# Editing an antibody Fv against a DUF2190 family protein

The target is a DUF2190 family protein: MAKNQRYTHNRHISLTAPAGGAVSGNPYKIGQYVGVAQTSAAAGEKFTLWLDGSYDLTVTGTLTEGQAVYITGANALTATATGNYPFGVANAAKGTGSGVVEVAPFGKITNTAAL

The starting Fv, numbered sequentially along each chain: VH: QVQLQESGPGLVAPSQSLSITCTVSGFSLTDKTVNWVRQPPGKGLEWLGMIYSHGNPLYNSALKSRLSISKDNSKSQVFLKMNSLHTDDTARYYCARSFIVGMAYWGQGTTVTVSS VL: DIVLTQSPASLSASVGETVTITCRASGNIGKYLAWYQQKQGKSPQLLVYYADNLKDGVPSRFSGSGSGTQYSLKINSLQPDDFGSYYCQHTHSSYTFGGGTKLEIK

All the structures and binding outcomes here come from computation, and none has been measured.

## The loops facing target V23, S40 and G44

Step 1. Can you tell me whether heavy-chain S to F at position 98 and V to A at position 101, with light-chain Y to S at position 50, improve predicted affinity over the parent, meaning the best design so far?

Prediction: No, modelled affinity drops, and the starting design remains the parent. Heavy-chain F98 sits more fully against target A42, while heavy-chain A101 and light-chain S50 keep their predecessors' contacts. Elsewhere, hydrogen bonds disappear from heavy-chain T33 to target E45, light-chain Y32 to target Y28, and light-chain T91 to target G20. These losses may outweigh the gains, which include a salt bridge from heavy-chain K32 to target E45.

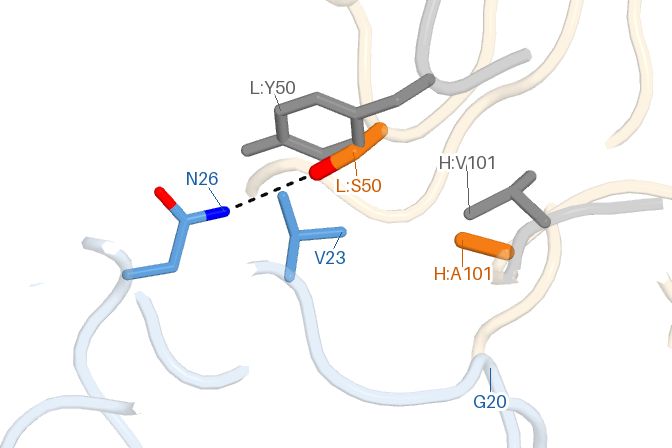
Light-chain Y to S at position 50 and heavy-chain V to A at position 101, with old side chains gray, new ones orange, and target G20, V23 and N26 blue. Dashes in these pictures mark polar contacts in a single prediction; a bond that most other predictions lack is treated as absent in the text.

Step 2. Heavy-chain S to R at position 53 with light-chain G to Y at position 30: keep or toss?

Prediction: Keep; computed binding improves, and this becomes the parent. Heavy-chain R53 retains serine's hydrogen bond to the target G44 backbone, adds one to target T16, and lies against target G44 and K46. Light-chain Y30 covers target A74 and A76, where glycine makes no steady contact. Both larger side chains reach unused surface, so either could be responsible.

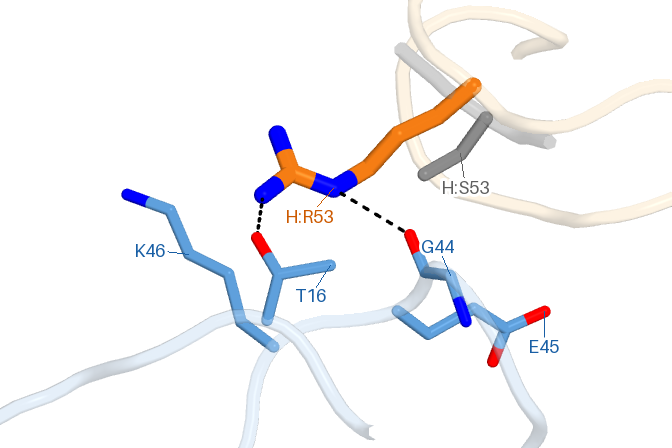
Heavy-chain S to R at position 53, beside target T16, G44 and K46.

Step 3. Compare heavy-chain I to K at position 100 with the parent: which is expected to bind more tightly?

Prediction: The parent, so it stays. Lysine rests against target S40 just as isoleucine does, while light-chain H92 loosens from target A74. Bringing a charge into an interface without a partner usually costs energy, which may be the trouble here.

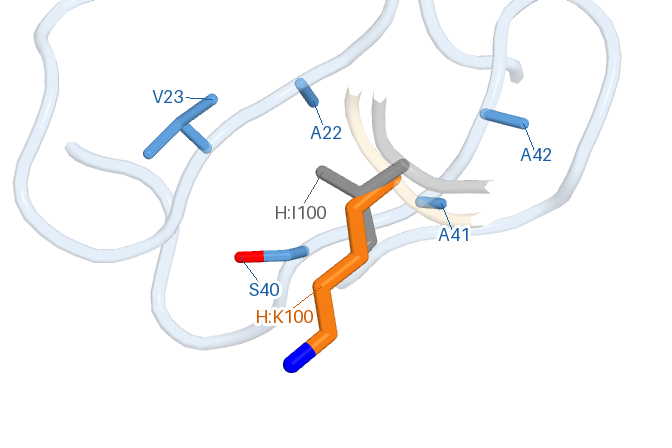
Heavy-chain I to K at position 100, near target V23, S40 and A41.

Step 4. Would you say that heavy-chain D to N at position 31 and I to K at position 100, with light-chain Y to D at position 50, raise predicted affinity?

Prediction: Yes, modelled affinity rises, and all three edits carry forward. Heavy-chain K100 now hydrogen-bonds to the target S40 backbone. Light-chain D50 stays against target V23 and trades tyrosine's bond to target N26 for one to S40. Heavy-chain N31, like the aspartate, only grazes target E45. Elsewhere, light-chain Y30 and Y32 gain bonds to target N26 and G21 respectively, and heavy-chain R53 loses its bond to target T16.

The same lysine thus fares differently in different company. Since it and the new aspartate both reach target S40, their opposite charges may support each other, although this step isolates no single edit.

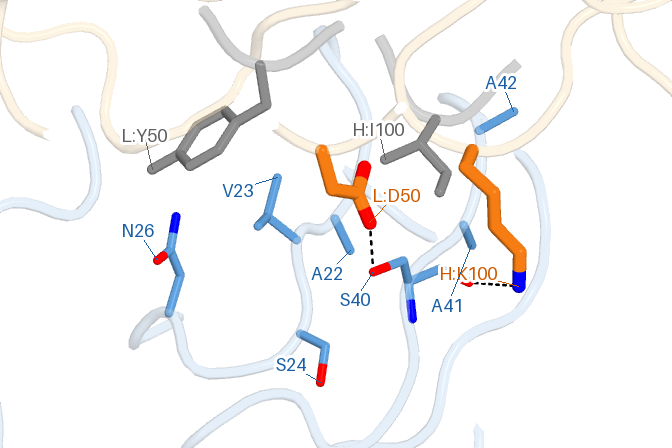
Heavy-chain I to K at position 100 and light-chain Y to D at position 50, around target V23, N26 and S40.

## Target A74 and the backbone hydrogen bonds

Step 5. Light-chain H to Y at position 92: keep or toss, as far as binding goes?

Prediction: Keep; predicted binding improves, and the edit joins the parent. Histidine only brushes target A74, whereas tyrosine hydrogen-bonds to its backbone. The gain belongs to this edit alone, probably because the longer side chain puts a hydroxyl within reach.

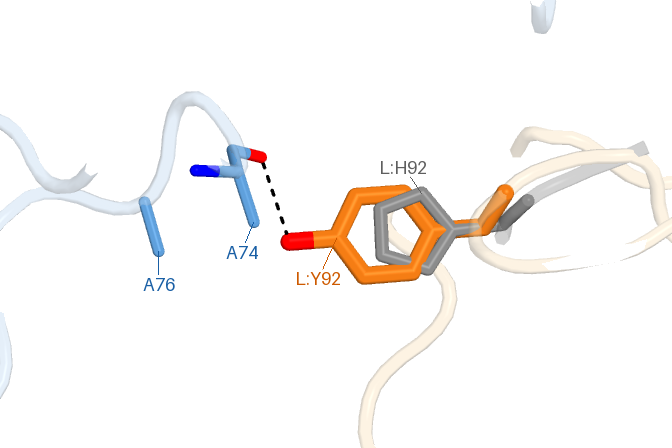
Light-chain H to Y at position 92, beside target A74 and A76.

Step 6. Take heavy-chain T to H at position 33, with light-chain D to Y at position 50 and T to Y at position 91. Is this variant or the parent predicted to bind more tightly?

Prediction: The parent, by a wide margin. The variant cannot be placed reliably on the target, so its contacts are unknown. In the parent, heavy-chain T33 and light-chain T91 bond to the backbones of target A43 and G20, and light-chain D50 bonds to target S40. Rings may be too bulky for the threonine sites, and removing the aspartate may leave heavy-chain K100 without a countercharge.

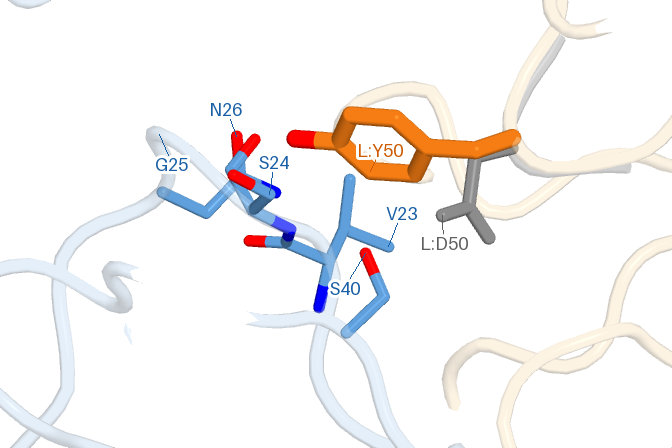
Light-chain D to Y at position 50, laid onto the parent's pose near target V23, N26 and S40.

Step 7. Can you tell me whether heavy-chain R to K at position 53 improves computed affinity?

Prediction: No, predicted affinity is about steady, and arginine stays. Lysine loses the hydrogen bond to the target G44 backbone, and the bond from heavy-chain T33 to target E45 goes too. The contacts do not explain why this costs so little. Both side chains are positive, so the effect of placing that charge near target K46 remains untested.

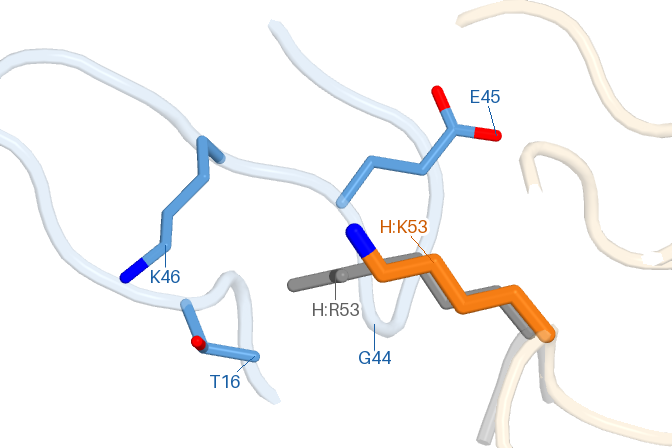
Heavy-chain R to K at position 53, beside target G44, E45 and K46.

Step 8. Heavy-chain K to T at position 100 with light-chain Y to L at position 30: keep or toss?

Prediction: Toss; modelled binding worsens. Heavy-chain T100 touches target S40 and A41 but lacks lysine's bond to the S40 backbone. Light-chain L30 preserves tyrosine's contacts with target N26 and A76. The missing bond is the more visible suspect, but losing the ring could also matter.

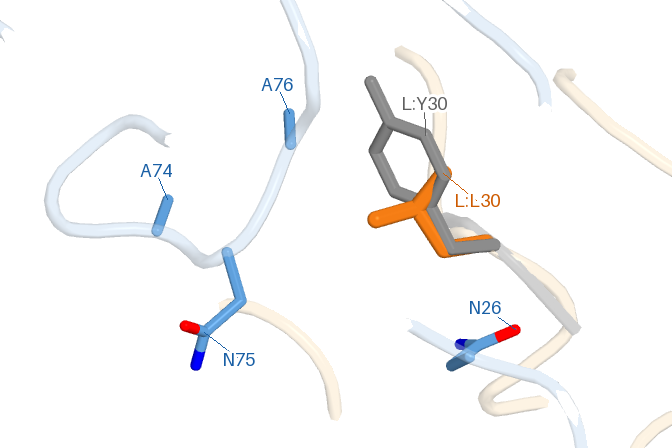
Light-chain Y to L at position 30, near target N26, A74 and A76.

Step 9. Compare the parent with a variant carrying heavy-chain Y to V at position 52 and V to F at position 101, plus light-chain Y to K at position 92. Which has the tighter predicted binding?

Prediction: The parent, by far, and the variant has no trustworthy pose. In the parent, heavy-chain Y52 lies against target A43 and G44, heavy-chain V101 skims target G20 and V23, and light-chain Y92 bonds to target A74. With all these sites altered together, the damage cannot be assigned to any one.

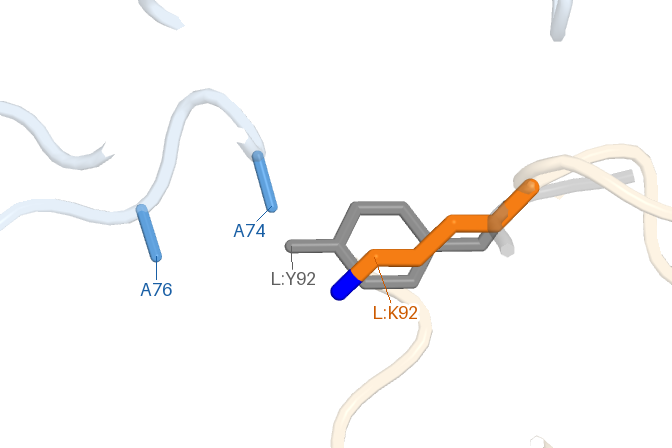
Light-chain Y to K at position 92, laid onto the parent's pose beside target A74 and A76.

## Target A19, G20, A43 and the surrounding contacts

Step 10. Do you expect light-chain Y to T at position 95 to improve affinity?

Prediction: No, computed affinity falls, and tyrosine stays. Its ring lies against target G20, while threonine makes no lasting contact. Glycine leaves its backbone exposed to a flat ring, and threonine is probably too short to reach it.

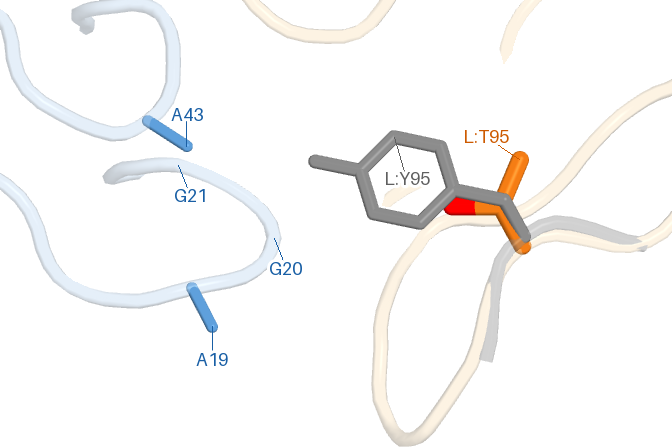
Light-chain Y to T at position 95, near target A19, G20 and G21.

Step 11. Heavy-chain M to R at position 50: keep or toss?

Prediction: Toss; predicted binding is far worse, and no dependable pose emerges. Methionine nestles against target A43, a small nonpolar residue. Arginine is longer and charged, and plausibly finds neither room nor a partner there.

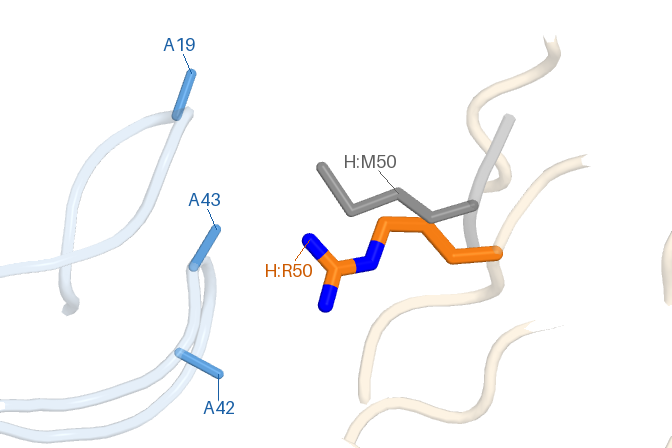
Heavy-chain M to R at position 50, near target A19, A42 and A43.

Step 12. Set light-chain Y to G at position 30 and Y to H at position 92 against the parent: which design is expected to bind more tightly?

Prediction: The parent, by a large margin, so both tyrosines stay. These edits restore the starting residues. Light-chain G30 keeps the backbone bond to target N26, which needs no side chain, but loses contact with target A76. Light-chain H92 merely grazes target A74 instead of bonding to it. The size of the drop suggests that covering this patch matters a great deal.

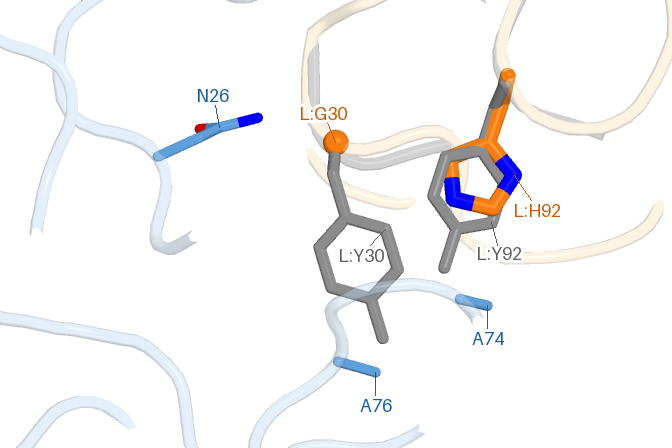
Light-chain Y to G at position 30 and Y to H at position 92, with target N26, A74 and A76.

Step 13. Could you tell me whether heavy-chain S to A at position 98, with light-chain Y to F at position 95, improves modelled affinity?

Prediction: No, predicted affinity drops, and neither edit is kept. Heavy-chain A98, like serine, makes only glancing contact. Light-chain F95 still covers target G20 and also meets target A19. Heavy-chain K32 gains a salt bridge to target E45, while heavy-chain T33 loses its bond there. Phenylalanine lacks the hydroxyl that could bond to the target A19 backbone, as tyrosine does in the starting design. That bond is not evident in this parent, however, so the cause remains uncertain.

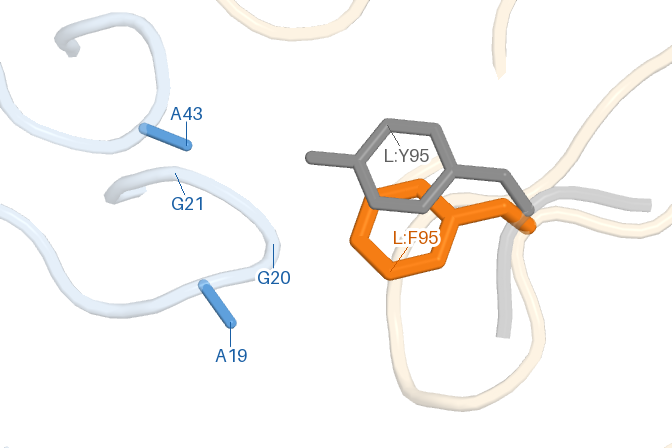
Light-chain Y to F at position 95, near target A19, G20 and A43.

Step 14. Heavy-chain Y to V at position 52 and H to N at position 54: keep or toss?

Prediction: Keep; computed binding improves, giving a new parent. Heavy-chain V52 keeps tyrosine's contact with target G44 but gives up target A43, and neither residue at heavy-chain position 54 steadily touches the target. The contacts do not explain the gain. The same valine appears in step 9, so an edit from a losing combination can still belong in a winning one.

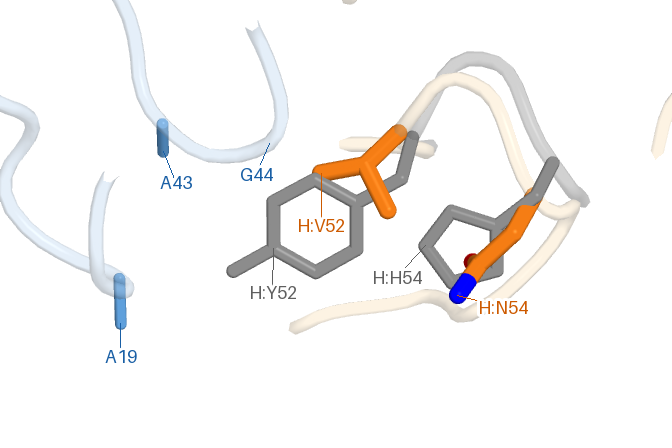
Heavy-chain Y to V at position 52 and H to N at position 54, near target A43 and G44.

Step 15. Compare light-chain Y to R at position 95 with the parent: which is predicted to hold the target more tightly?

Prediction: The parent, by a long way, and the variant's position on the target is unresolved. In this parent, tyrosine both covers target G20 and bonds to the target A19 backbone. A flexible, charged arginine is probably a poor substitute on that uncharged surface.

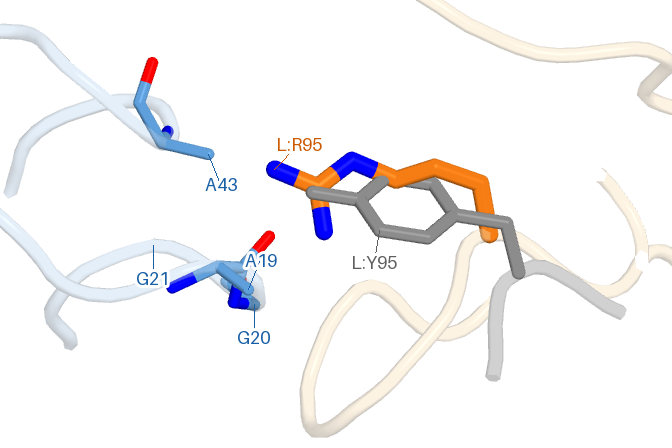
Light-chain Y to R at position 95, laid onto the parent's pose near target A19 and G20.

## The whole interface

The best design combines steps 2, 4, 5 and 14. Its interface is modelled with confidence, and it is predicted to bind far better than the starting Fv.

Its sequence: VH: QVQLQESGPGLVAPSQSLSITCTVSGFSLTNKTVNWVRQPPGKGLEWLGMIVRNGNPLYNSALKSRLSISKDNSKSQVFLKMNSLHTDDTARYYCARSFKVGMAYWGQGTTVTVSS VL: DIVLTQSPASLSASVGETVTITCRASGNIYKYLAWYQQKQGKSPQLLVYDADNLKDGVPSRFSGSGSGTQYSLKINSLQPDDFGSYYCQHTYSSYTFGGGTKLEIK

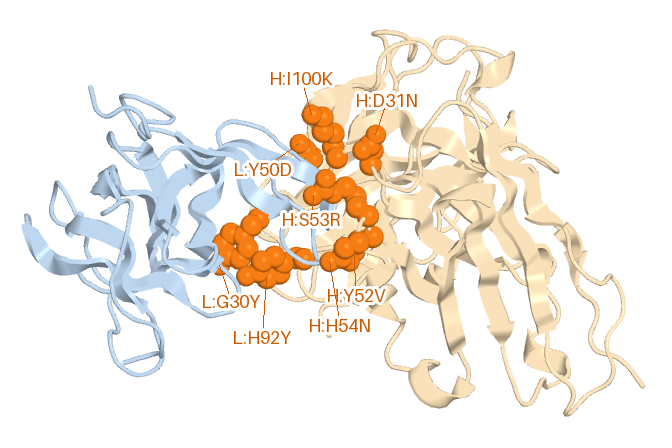
The final complex, with the target pale blue, the binder pale orange, and side chains that differ from the start as orange spheres.

What does this target want from a binder? Its site is rich in glycine and alanine, and the predictions favor side chains that cover these small residues and hydrogen-bond to exposed backbone. On the light chain, that means tyrosines: Y30 against target A76, Y32 across target G20, V23 and Y28, Y92 bonding to target A74, and Y95 at target A19 and G20.

Around target S40, the predictions favor heavy-chain K100 together with light-chain D50. Small polar heavy-chain T33 and light-chain T91 supply further backbone bonds, while nonpolar heavy-chain M50 and V52 meet target A43 and G44. Heavy-chain position 53 accepts arginine or lysine about equally.

The predictions argue against arginine at heavy-chain position 50, threonine or arginine at light-chain position 95, and introducing heavy-chain K100 on its own. They also disfavor giving up light-chain Y30 and Y92 together and, less certainly, replacing the two interface threonines with bulky rings.